# Designing a nanobody against a high-potential iron-sulfur protein

The target is a high-potential iron-sulfur protein from Verrucomicrobiota, or possibly one domain of it. Proteins of this family typically carry electrons on an iron-sulfur cluster.

Target sequence: MNNRRQFLSRLVAGVPATMAGLAIAQTPPPPPVVKLEESDPVAMALGYKTDTTKVDSTKYPQHKPDQICADCALLTGAVKDGYAPCSAFGNKLVTEKGWCSVYVKRPEPAK

The binder is a 117-residue nanobody.

Starting sequence: EVQLVESGGGLVQPGGSLRLSCAASGGTDSSYVMGWFRQAPGKEREFVAAIEIGGDDTAYADSVKGRFTISADNSKNTAYLQMNSLKPEDTAVYYCAKFDENYNEDWGQGTLVTVSS

Backbone model:
């Protein structure tokens, strides 16, 4: 009796385990070229403002005027031309003087 | 080489709890930020929570505030995400990430959390 089940079980064993982990574990999203807009639904959900001085501190009582995106730990690139990629927004570009509600101060370099 | 080892994912009923762990190794930093992100099928990866290792700062997405708690054990370079009051919409692959002072980002392999009756 010709039995294709033997070949199918061998194909299943050879395919998924070795290659799938590579694609999943090591690929954060690439930095987008797109500037984040305050009207973006995620930006609105996180209270993003392009200017930290415009943040409504009654809605965000944790906000302090010296908090800006430029010193946020979630940046994935240095500020360039007033913008930087931020991991909280899929690496869309945030303004250096901006702010959002998930701001975390970037660790200081070792001295 | 920085390595992030995630654990704690699984299947849980609505209203249940899970605790995720992320252990970082291979770095030389005295201070860095560890975060959790999640990606549900057909959606973009979204921020969940972050904590400063070596300090006290935390941040949470509004969708998880009051239900999830991020914490850390600095002696073990490990961050934890306690997830309470889980809902079906919390179903996602949860990724741990590390951010250092030089804009480097390192990612774990992801751990699946399924919230289903």
């Amino acid at each position: 009796m010709n039995n294709r089940r033997q070949f199918l079980s061998r194909l299943v064993a050879g395919v998924p385990a070795t290659m799938a982990g590579l694609a999943i574990a090591q690929t954060p999203p690439p930095p987008p070229v797109v500037k984040l807009e305050e009207s973006d639904p995620v930006a609105m959900a996180l209270g993003y403002k392009t200017d930290t001085t415009k943040v409504d501190s009654t809605k965000y009582p944790q906000h302090k005027p010296d908090q800006i995106c430029a010193d946020c730990a979630l940046l994935t690139g240095a500020v360039k031309d007033g913008y930087a990629p931020c991991s909280a927004f899929g690496n869309k570009l945030v303004t250096e003087k901006g702010w959002c509600s998930v701001y975390v101060k970037r660790p200081e370099p070792a001295k | 080489e920085v390595q992030l080892v995630e654990s704690g994912g699984g299947l849980v009923q609505p209203g249940g709890s899970l605790r995720l762990s992320c252990a970082a190794s291979g770095g030389t930093d005295s201070s860095y930020v560890m975060g959790w992100f999640r990606q549900a099928p057909g959606k973009e990866r979204e921020f969940v929570a972050a904590i400063e290792i070596g300090g006290d700062d935390t941040a949470y997405a509004d969708s998880v505030k009051g239900r999830f708690t991020i914490s850390a054990d600095n002696s073990k370079n490990t961050a934890y995400l306690q997830m309470n009051s889980l809902k079906p919409e919390d179903t996602a692959v949860y990724y741990c990430a590390k951010f250092d002072e030089n804009y480097n980002e390192d990612w774990g392999q992801g751990t699946l959390v399924t919230v289903s009756s």

The site consists mostly of target loops: parts of the stretch from Ala70 to Ala78, the pair Ser87 and Ala88, and most of Ser101 to Pro109. Target Lys92 lies on a strand. Numbering runs sequentially along each chain and follows no antibody scheme.

All structures and effects here come from computer prediction, and none has been confirmed by experiment. Each design makes one change to the reference, meaning the best design so far, which is initially the starting sequence.

## Design 1: F99I

Binder Phe99, in CDR3, rests against target Leu74 and Ser87. What happens when branched isoleucine replaces the ring?

Result: The design is predicted to bind worse. Ile99 keeps Leu74 but loses Ser87, and binder Tyr103 loses its hydrogen bond to target Arg106. New contacts elsewhere with target Val104 and Pro107 do not compensate. The ring may be needed to span both neighbors.

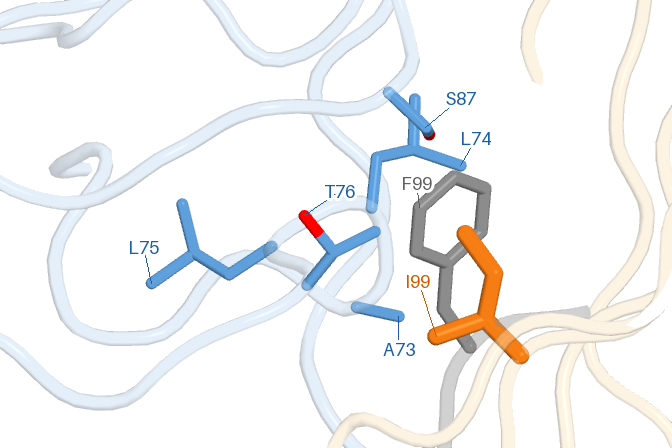
F99I is shown near target Leu74 and Ser87, with the old side chain gray, the new one orange and target residues blue. The close-ups each come from a single predicted structure, whose polar contacts are dashed; the text goes by what most predictions agree on, which may be fewer bonds.

## Design 2: E105D

Binder Glu105, in CDR3, lies against target Thr76. What does shortening this acidic side chain do?

Result: Predicted binding is better, and E105D enters the reference. Asp105 still touches Thr76, so the contacts do not explain the gain. A shorter side chain may give up less freedom on binding.

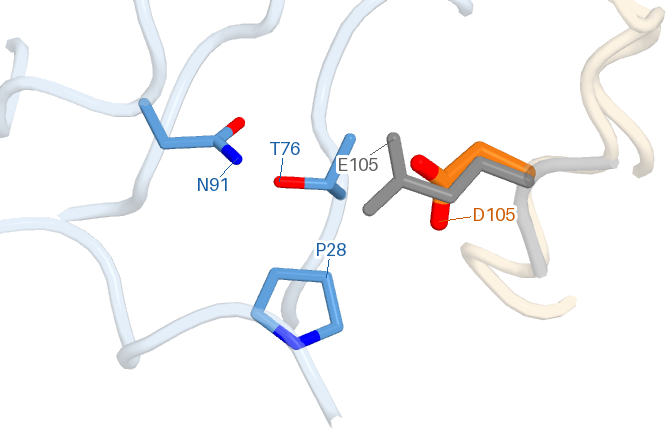
E105D is shown with target Pro28, Thr76 and Asn91.

## Design 3: D100Q

Binder Asp100, in CDR3, only grazes target Arg106 and Pro107. How does a longer, neutral glutamine fare?

Result: The design is predicted to bind far worse, despite a backbone hydrogen bond from Gln100 to Arg106. Aspartate may help shape CDR3, or offer a favorable charge near the arginine.

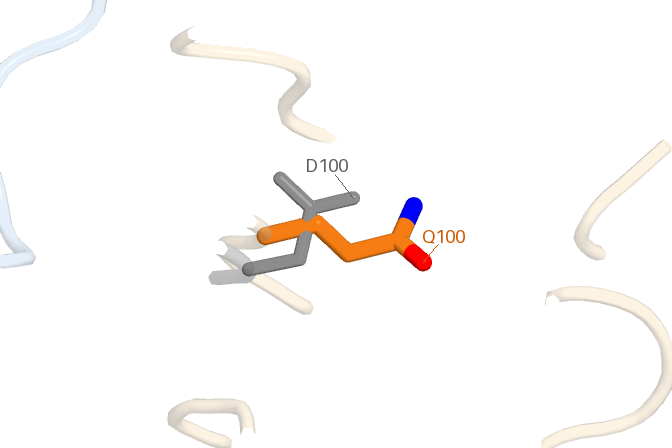
D100Q is shown with no target residue close enough to be drawn.

## Design 4: Y103W

Binder Tyr103, in CDR3, nestles against target Leu75, Thr76, Gly77, Ala78 and Arg106, and hydrogen-bonds to that arginine. What follows from a larger aromatic ring?

Result: Binding is predicted to be far worse. Trp103 loses Thr76 and the hydrogen bond while keeping the other contacts. Tryptophan lacks tyrosine's hydroxyl, and its wider ring probably fits differently.

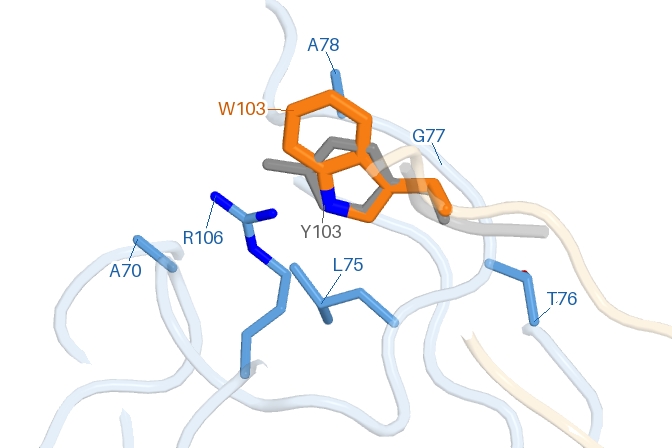
Y103W is shown with target Leu75 to Ala78 and Arg106.

## Design 5: F99S

Binder Phe99 spans target Leu74 and Ser87. What is the effect of a small, polar serine here?

Result: This design is predicted to bind far worse, and it cannot be placed reliably on the target. Removing the ring probably leaves a gap beside the hydrophobic Leu74.

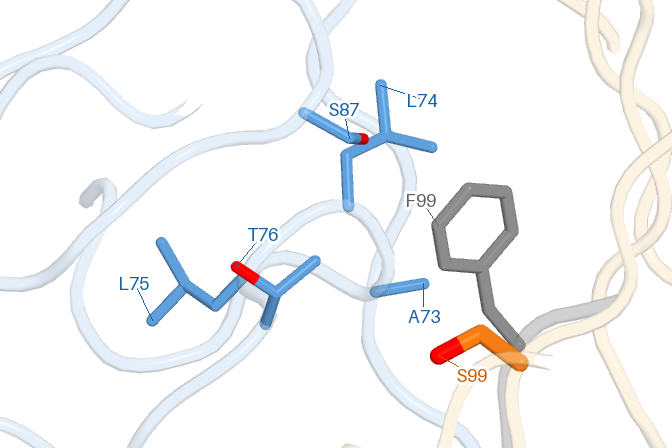
F99S is laid onto the earlier design's pose, near target Leu74 and Ser87.

## Design 6: Y32E

Binder Tyr32, in CDR1, brushes target Pro107. How does glutamate compare?

Result: Predicted binding is about the same, and the reference stays. Glu32 makes similarly faint contact with Pro107, suggesting that the aromatic ring itself is not essential.

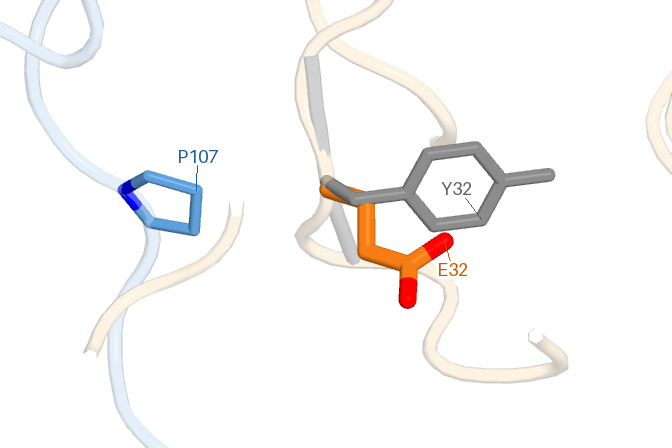
Y32E is shown with target Pro107.

## Design 7: A59W

Binder Ala59, in CDR2, touches target Val102. What happens when tryptophan replaces its methyl group?

Result: The design is predicted to bind far worse. Trp59 reaches target Val104 and Lys105 and hydrogen-bonds to the backbone of target Tyr103, but it loses Val102. The rigid ring may be too bulky to settle where alanine sits.

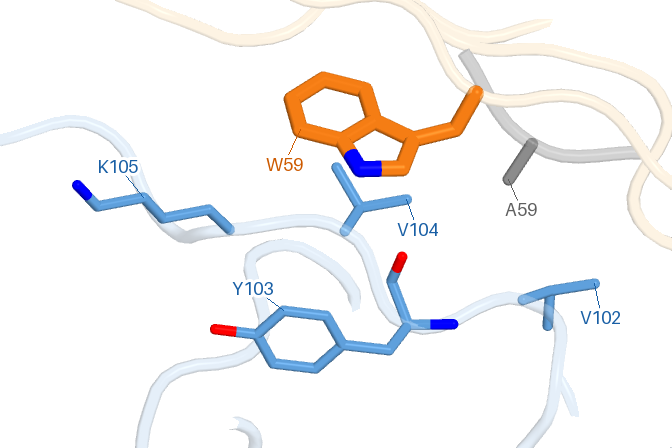
A59W is shown with target Val102 to Lys105.

## Design 8: A59K

The reference still has binder Ala59 against target Val102. How does a long, positively charged lysine fare?

Result: It is predicted to bind better, so A59K joins E105D in the reference. Lys59 keeps Val102, adds target Tyr103 and Val104, and hydrogen-bonds to that tyrosine's backbone, although binder Val33 loses touch with Val104.

Tryptophan also bonds to this backbone, so the bond alone is not enough. Lysine's advantage is probably a slim, flexible chain that lies along the valines while presenting a polar tip.

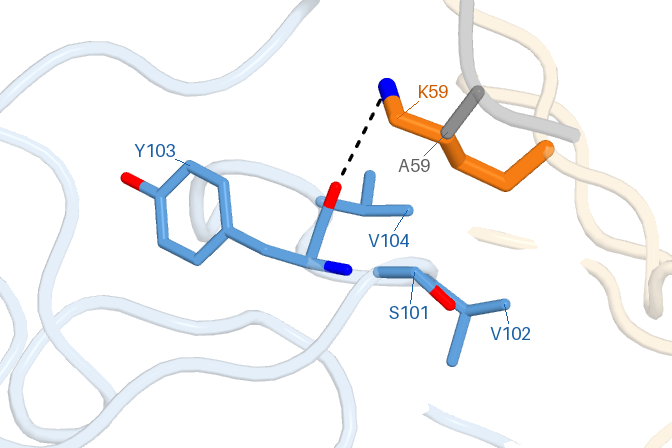
A59K is shown with target Ser101 to Val104.

## Design 9: Y103W

Binder Tyr103 still contacts target Leu75 to Ala78 and hydrogen-bonds to Arg106. What does tryptophan do now that the binder carries Lys59?

Result: Again the design is predicted to bind far worse. Trp103 keeps all five neighbors this time but lacks the hydrogen bond. Binder Glu44 gains a salt bridge to target Lys92, and binder Glu101 a backbone hydrogen bond to Arg106, yet neither rescues it. The missing bond from position 103 is common to both tryptophan designs and is a likely cause.

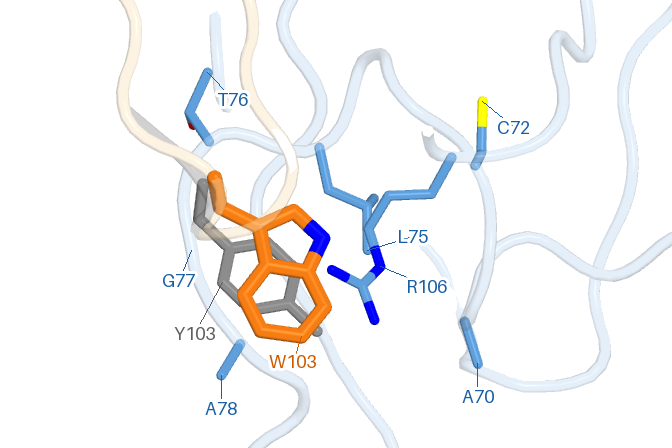
Y103W is shown with target Cys72, Leu75 to Ala78 and Arg106.

## Design 10: D57Y

Binder Asp57, in CDR2, skims target Tyr103, Val104 and Lys105. What does a tyrosine do in its place?

Result: Predicted binding is worse. Tyr57 settles against Val104, but binder Lys59 loses both its contact and its hydrogen bond with target Tyr103. Binder Glu101 also loses target Pro107. The ring seems to gain one contact at the expense of more useful ones.

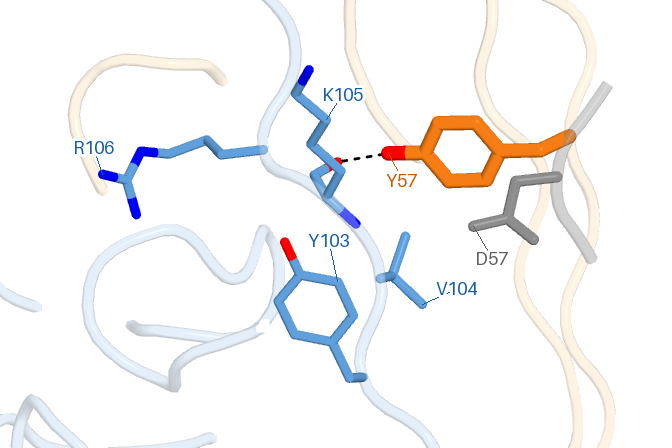
D57Y is shown with target Tyr103 to Arg106.

## Design 11: F99L

Binder Phe99 lies against target Leu74 and Ser87. How does leucine, also hydrophobic, compare?

Result: The design is predicted to bind far worse, with no dependable position on the target. Hydrophobicity alone seems insufficient, which points to the ring's size or flat shape.

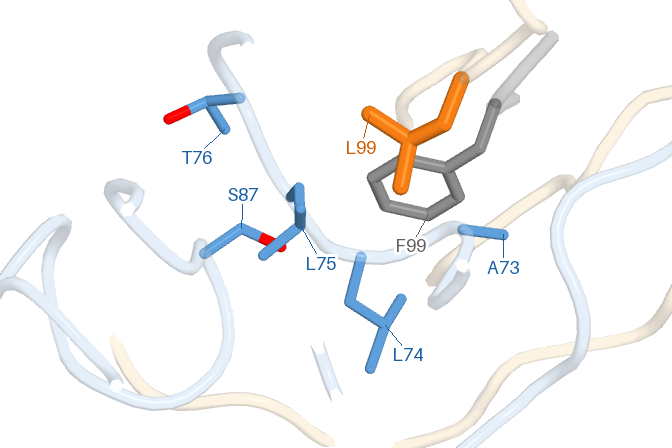
F99L is shown near target Leu74 and Ser87.

## Design 12: Y103E

Binder Tyr103 covers target Leu75 to Ala78 and bonds to Arg106. What happens with an acidic side chain here?

Result: Binding is predicted to be far worse, and the arrangement of the complex becomes uncertain. Glutamate could in principle pair with arginine, but it is probably a poor substitute for a ring against this largely nonpolar loop.

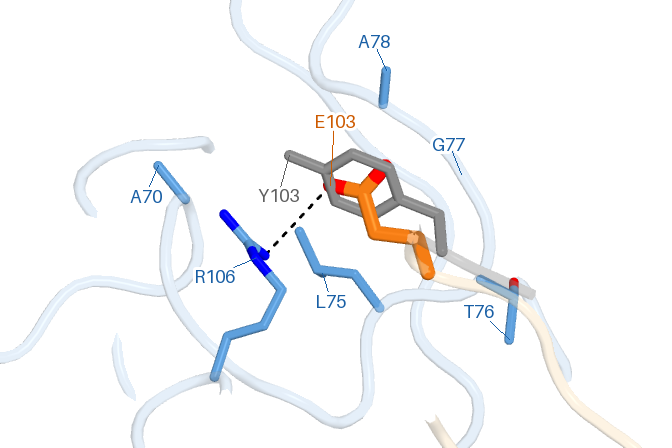
Y103E is shown near target Leu75 to Ala78 and Arg106.

## Design 13: Y103L

Binder Tyr103 offers the target both a broad surface for Leu75 to Ala78 and a hydrogen bond to Arg106. How does nonpolar leucine fare?

Result: It is predicted to bind worse. Leu103 loses Thr76 and the hydrogen bond, and the binder shifts on the target. Binder Glu44 gains a salt bridge to target Lys92, while binder Lys59 stops resting against target Tyr103. Leucine probably preserves some hydrophobic fit, but it cannot supply the polar interaction.

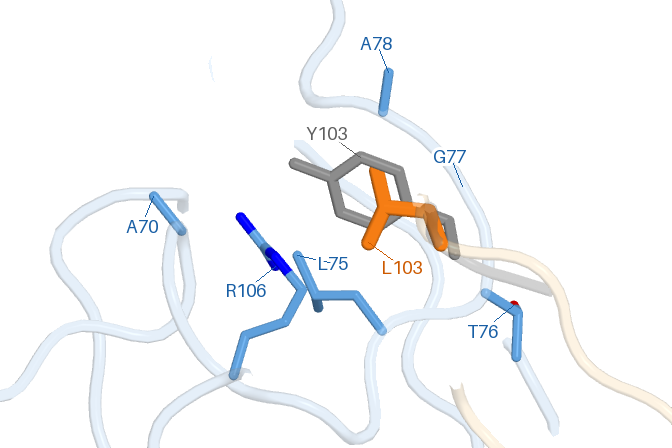
Y103L is shown with target Leu75 to Ala78 and Arg106.

## Design 14: Y103H

Binder Tyr103 meets the same target loop and Arg106. What about histidine, a smaller ring with polar atoms?

Result: The design is predicted to bind far worse. His103 loses Thr76 and the hydrogen bond, and binder Lys59 no longer rests against target Tyr103. Binder Phe99 gains target Ala73, and binder Glu101 forms a backbone hydrogen bond to Arg106.

Tyrosine's combination of ring and outlying hydroxyl seems hard to replace. The contacts do not explain why leucine costs less than histidine or tryptophan.

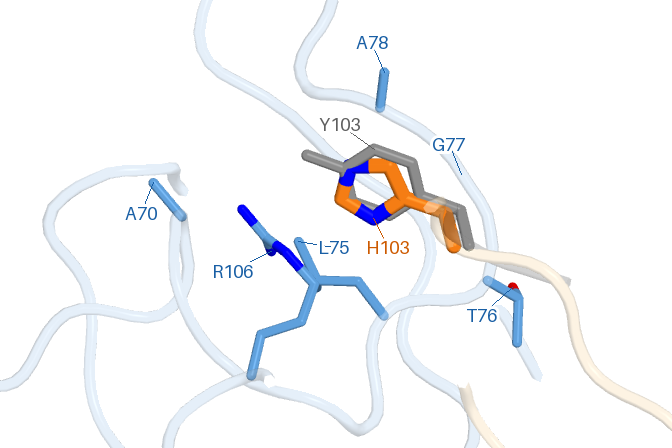
Y103H is shown with target Leu75 to Ala78 and Arg106.

## Design 15: Y32N

Binder Tyr32 makes only light contact with target Pro107. What does neutral, polar asparagine do?

Result: Predicted binding is worse. Asn32 still grazes Pro107, and binder Val33 regains target Val104. These contacts explain neither the decline nor why glutamate is tolerated.

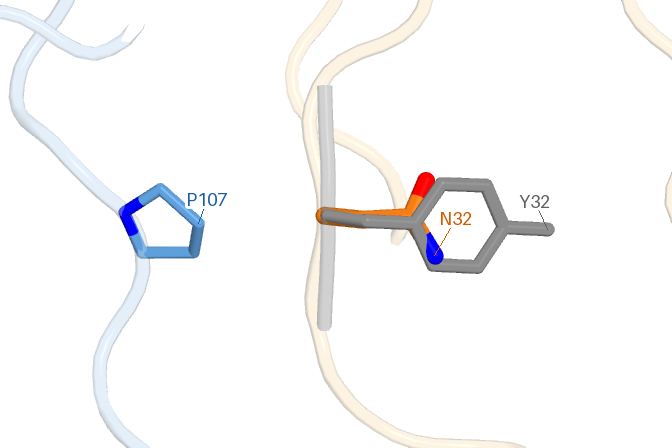
Y32N is shown with target Pro107.

## Design 16: S31I

Binder Ser31, in CDR1, just brushes target Pro107 and Glu108. What is the effect of a larger, hydrophobic isoleucine?

Result: This design is predicted to bind far worse. Ile31 presses against Pro107, and binder Glu44 forms a salt bridge with target Lys92. The added contacts do not account for the loss, though a bulky, branched side chain might strain CDR1.

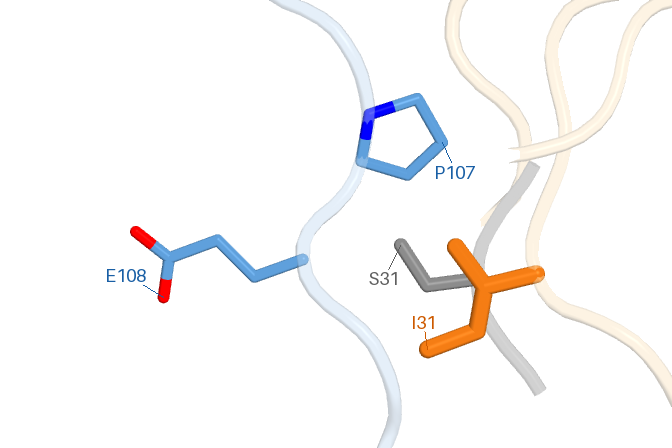
S31I is shown with target Pro107 and Glu108.

## Design 17: F99V

Binder Phe99 contacts target Leu74 and Ser87. How does compact, branched valine fare?

Result: It is predicted to bind far worse, and no trustworthy placement emerges. All four replacements are smaller and nonaromatic, which supports a need for the ring. Why isoleucine is the least damaging remains unclear.

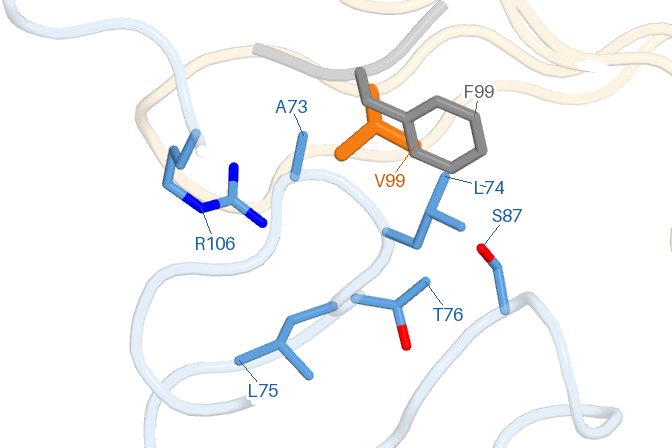
F99V is shown near target Leu74, Ser87 and Arg106.

## Design 18: E101S

In the reference, binder Glu101 of CDR3 lies against target Pro107 and Pro109. What happens with a short, neutral serine?

Result: The design is predicted to bind better, and E101S is carried forward. Ser101 touches the same two prolines, so the contacts alone give no reason. Proline side chains cannot pair with a charge, and serine may avoid the cost of partly burying one.

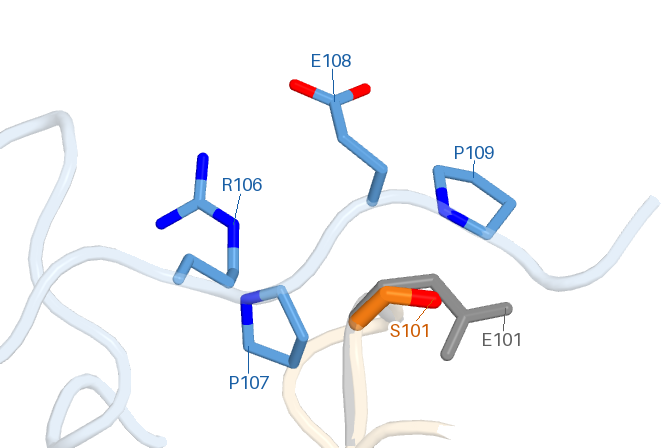
E101S is shown with target Arg106 to Pro109.

## Design 19: S30R

Binder Ser30, in CDR1, has no consistent contact with the target. What does a long, positive arginine do?

Result: Predicted binding is essentially unchanged, so the change is not kept. Arg30 only grazes target Lys111, and the position is probably too peripheral for this change to matter.

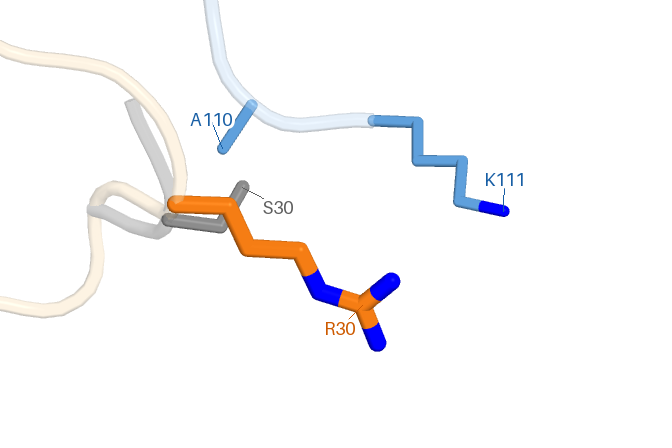
S30R is shown with target Ala110 and Lys111.

## The best design

Design 18 is the best overall, combining E105D, A59K and E101S. It is predicted to bind far better than the starting nanobody, and its interface is modelled with confidence.

Final sequence: EVQLVESGGGLVQPGGSLRLSCAASGGTDSSYVMGWFRQAPGKEREFVAAIEIGGDDTKYADSVKGRFTISADNSKNTAYLQMNSLKPEDTAVYYCAKFDSNYNDDWGQGTLVTVSS

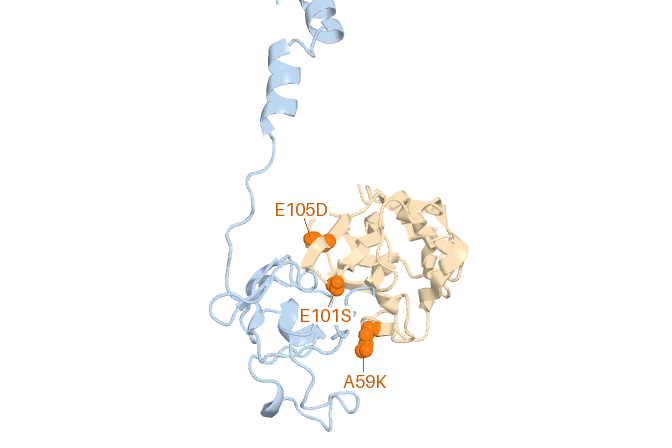
The final complex shows the target in pale blue and the binder in pale orange, with side chains that differ from the start as orange spheres.

## What this target wants from a binder

The predictions favor two aromatic anchors in CDR3: binder Phe99 against target Leu74 and Ser87, and binder Tyr103 along target Leu75 to Ala78, with a hydrogen bond to Arg106. Every replacement tried at either position lowers predicted binding.

Around these anchors, they favor a slim, flexible lysine at binder position 59, lying along target Val102 and Val104 and bonding to the backbone of target Tyr103. They also favor small, neutral serine at binder position 101 beside target Pro107 and Pro109, and short, acidic aspartate at binder position 105 beside target Thr76.

Three untested binder residues complete the modelled interface with hydrophobic side chains. Val33 meets target Ala73, while in the framework Phe37 meets target Ser87 and Phe47 meets target Leu74, Ala88 and Val102.

The predictions disfavor bulky rings at binder positions 57 and 59, isoleucine at 31, asparagine at 32 and glutamine at 100. Even a residue with faint contacts can matter, and a new hydrogen bond or salt bridge is no guarantee of better predicted binding.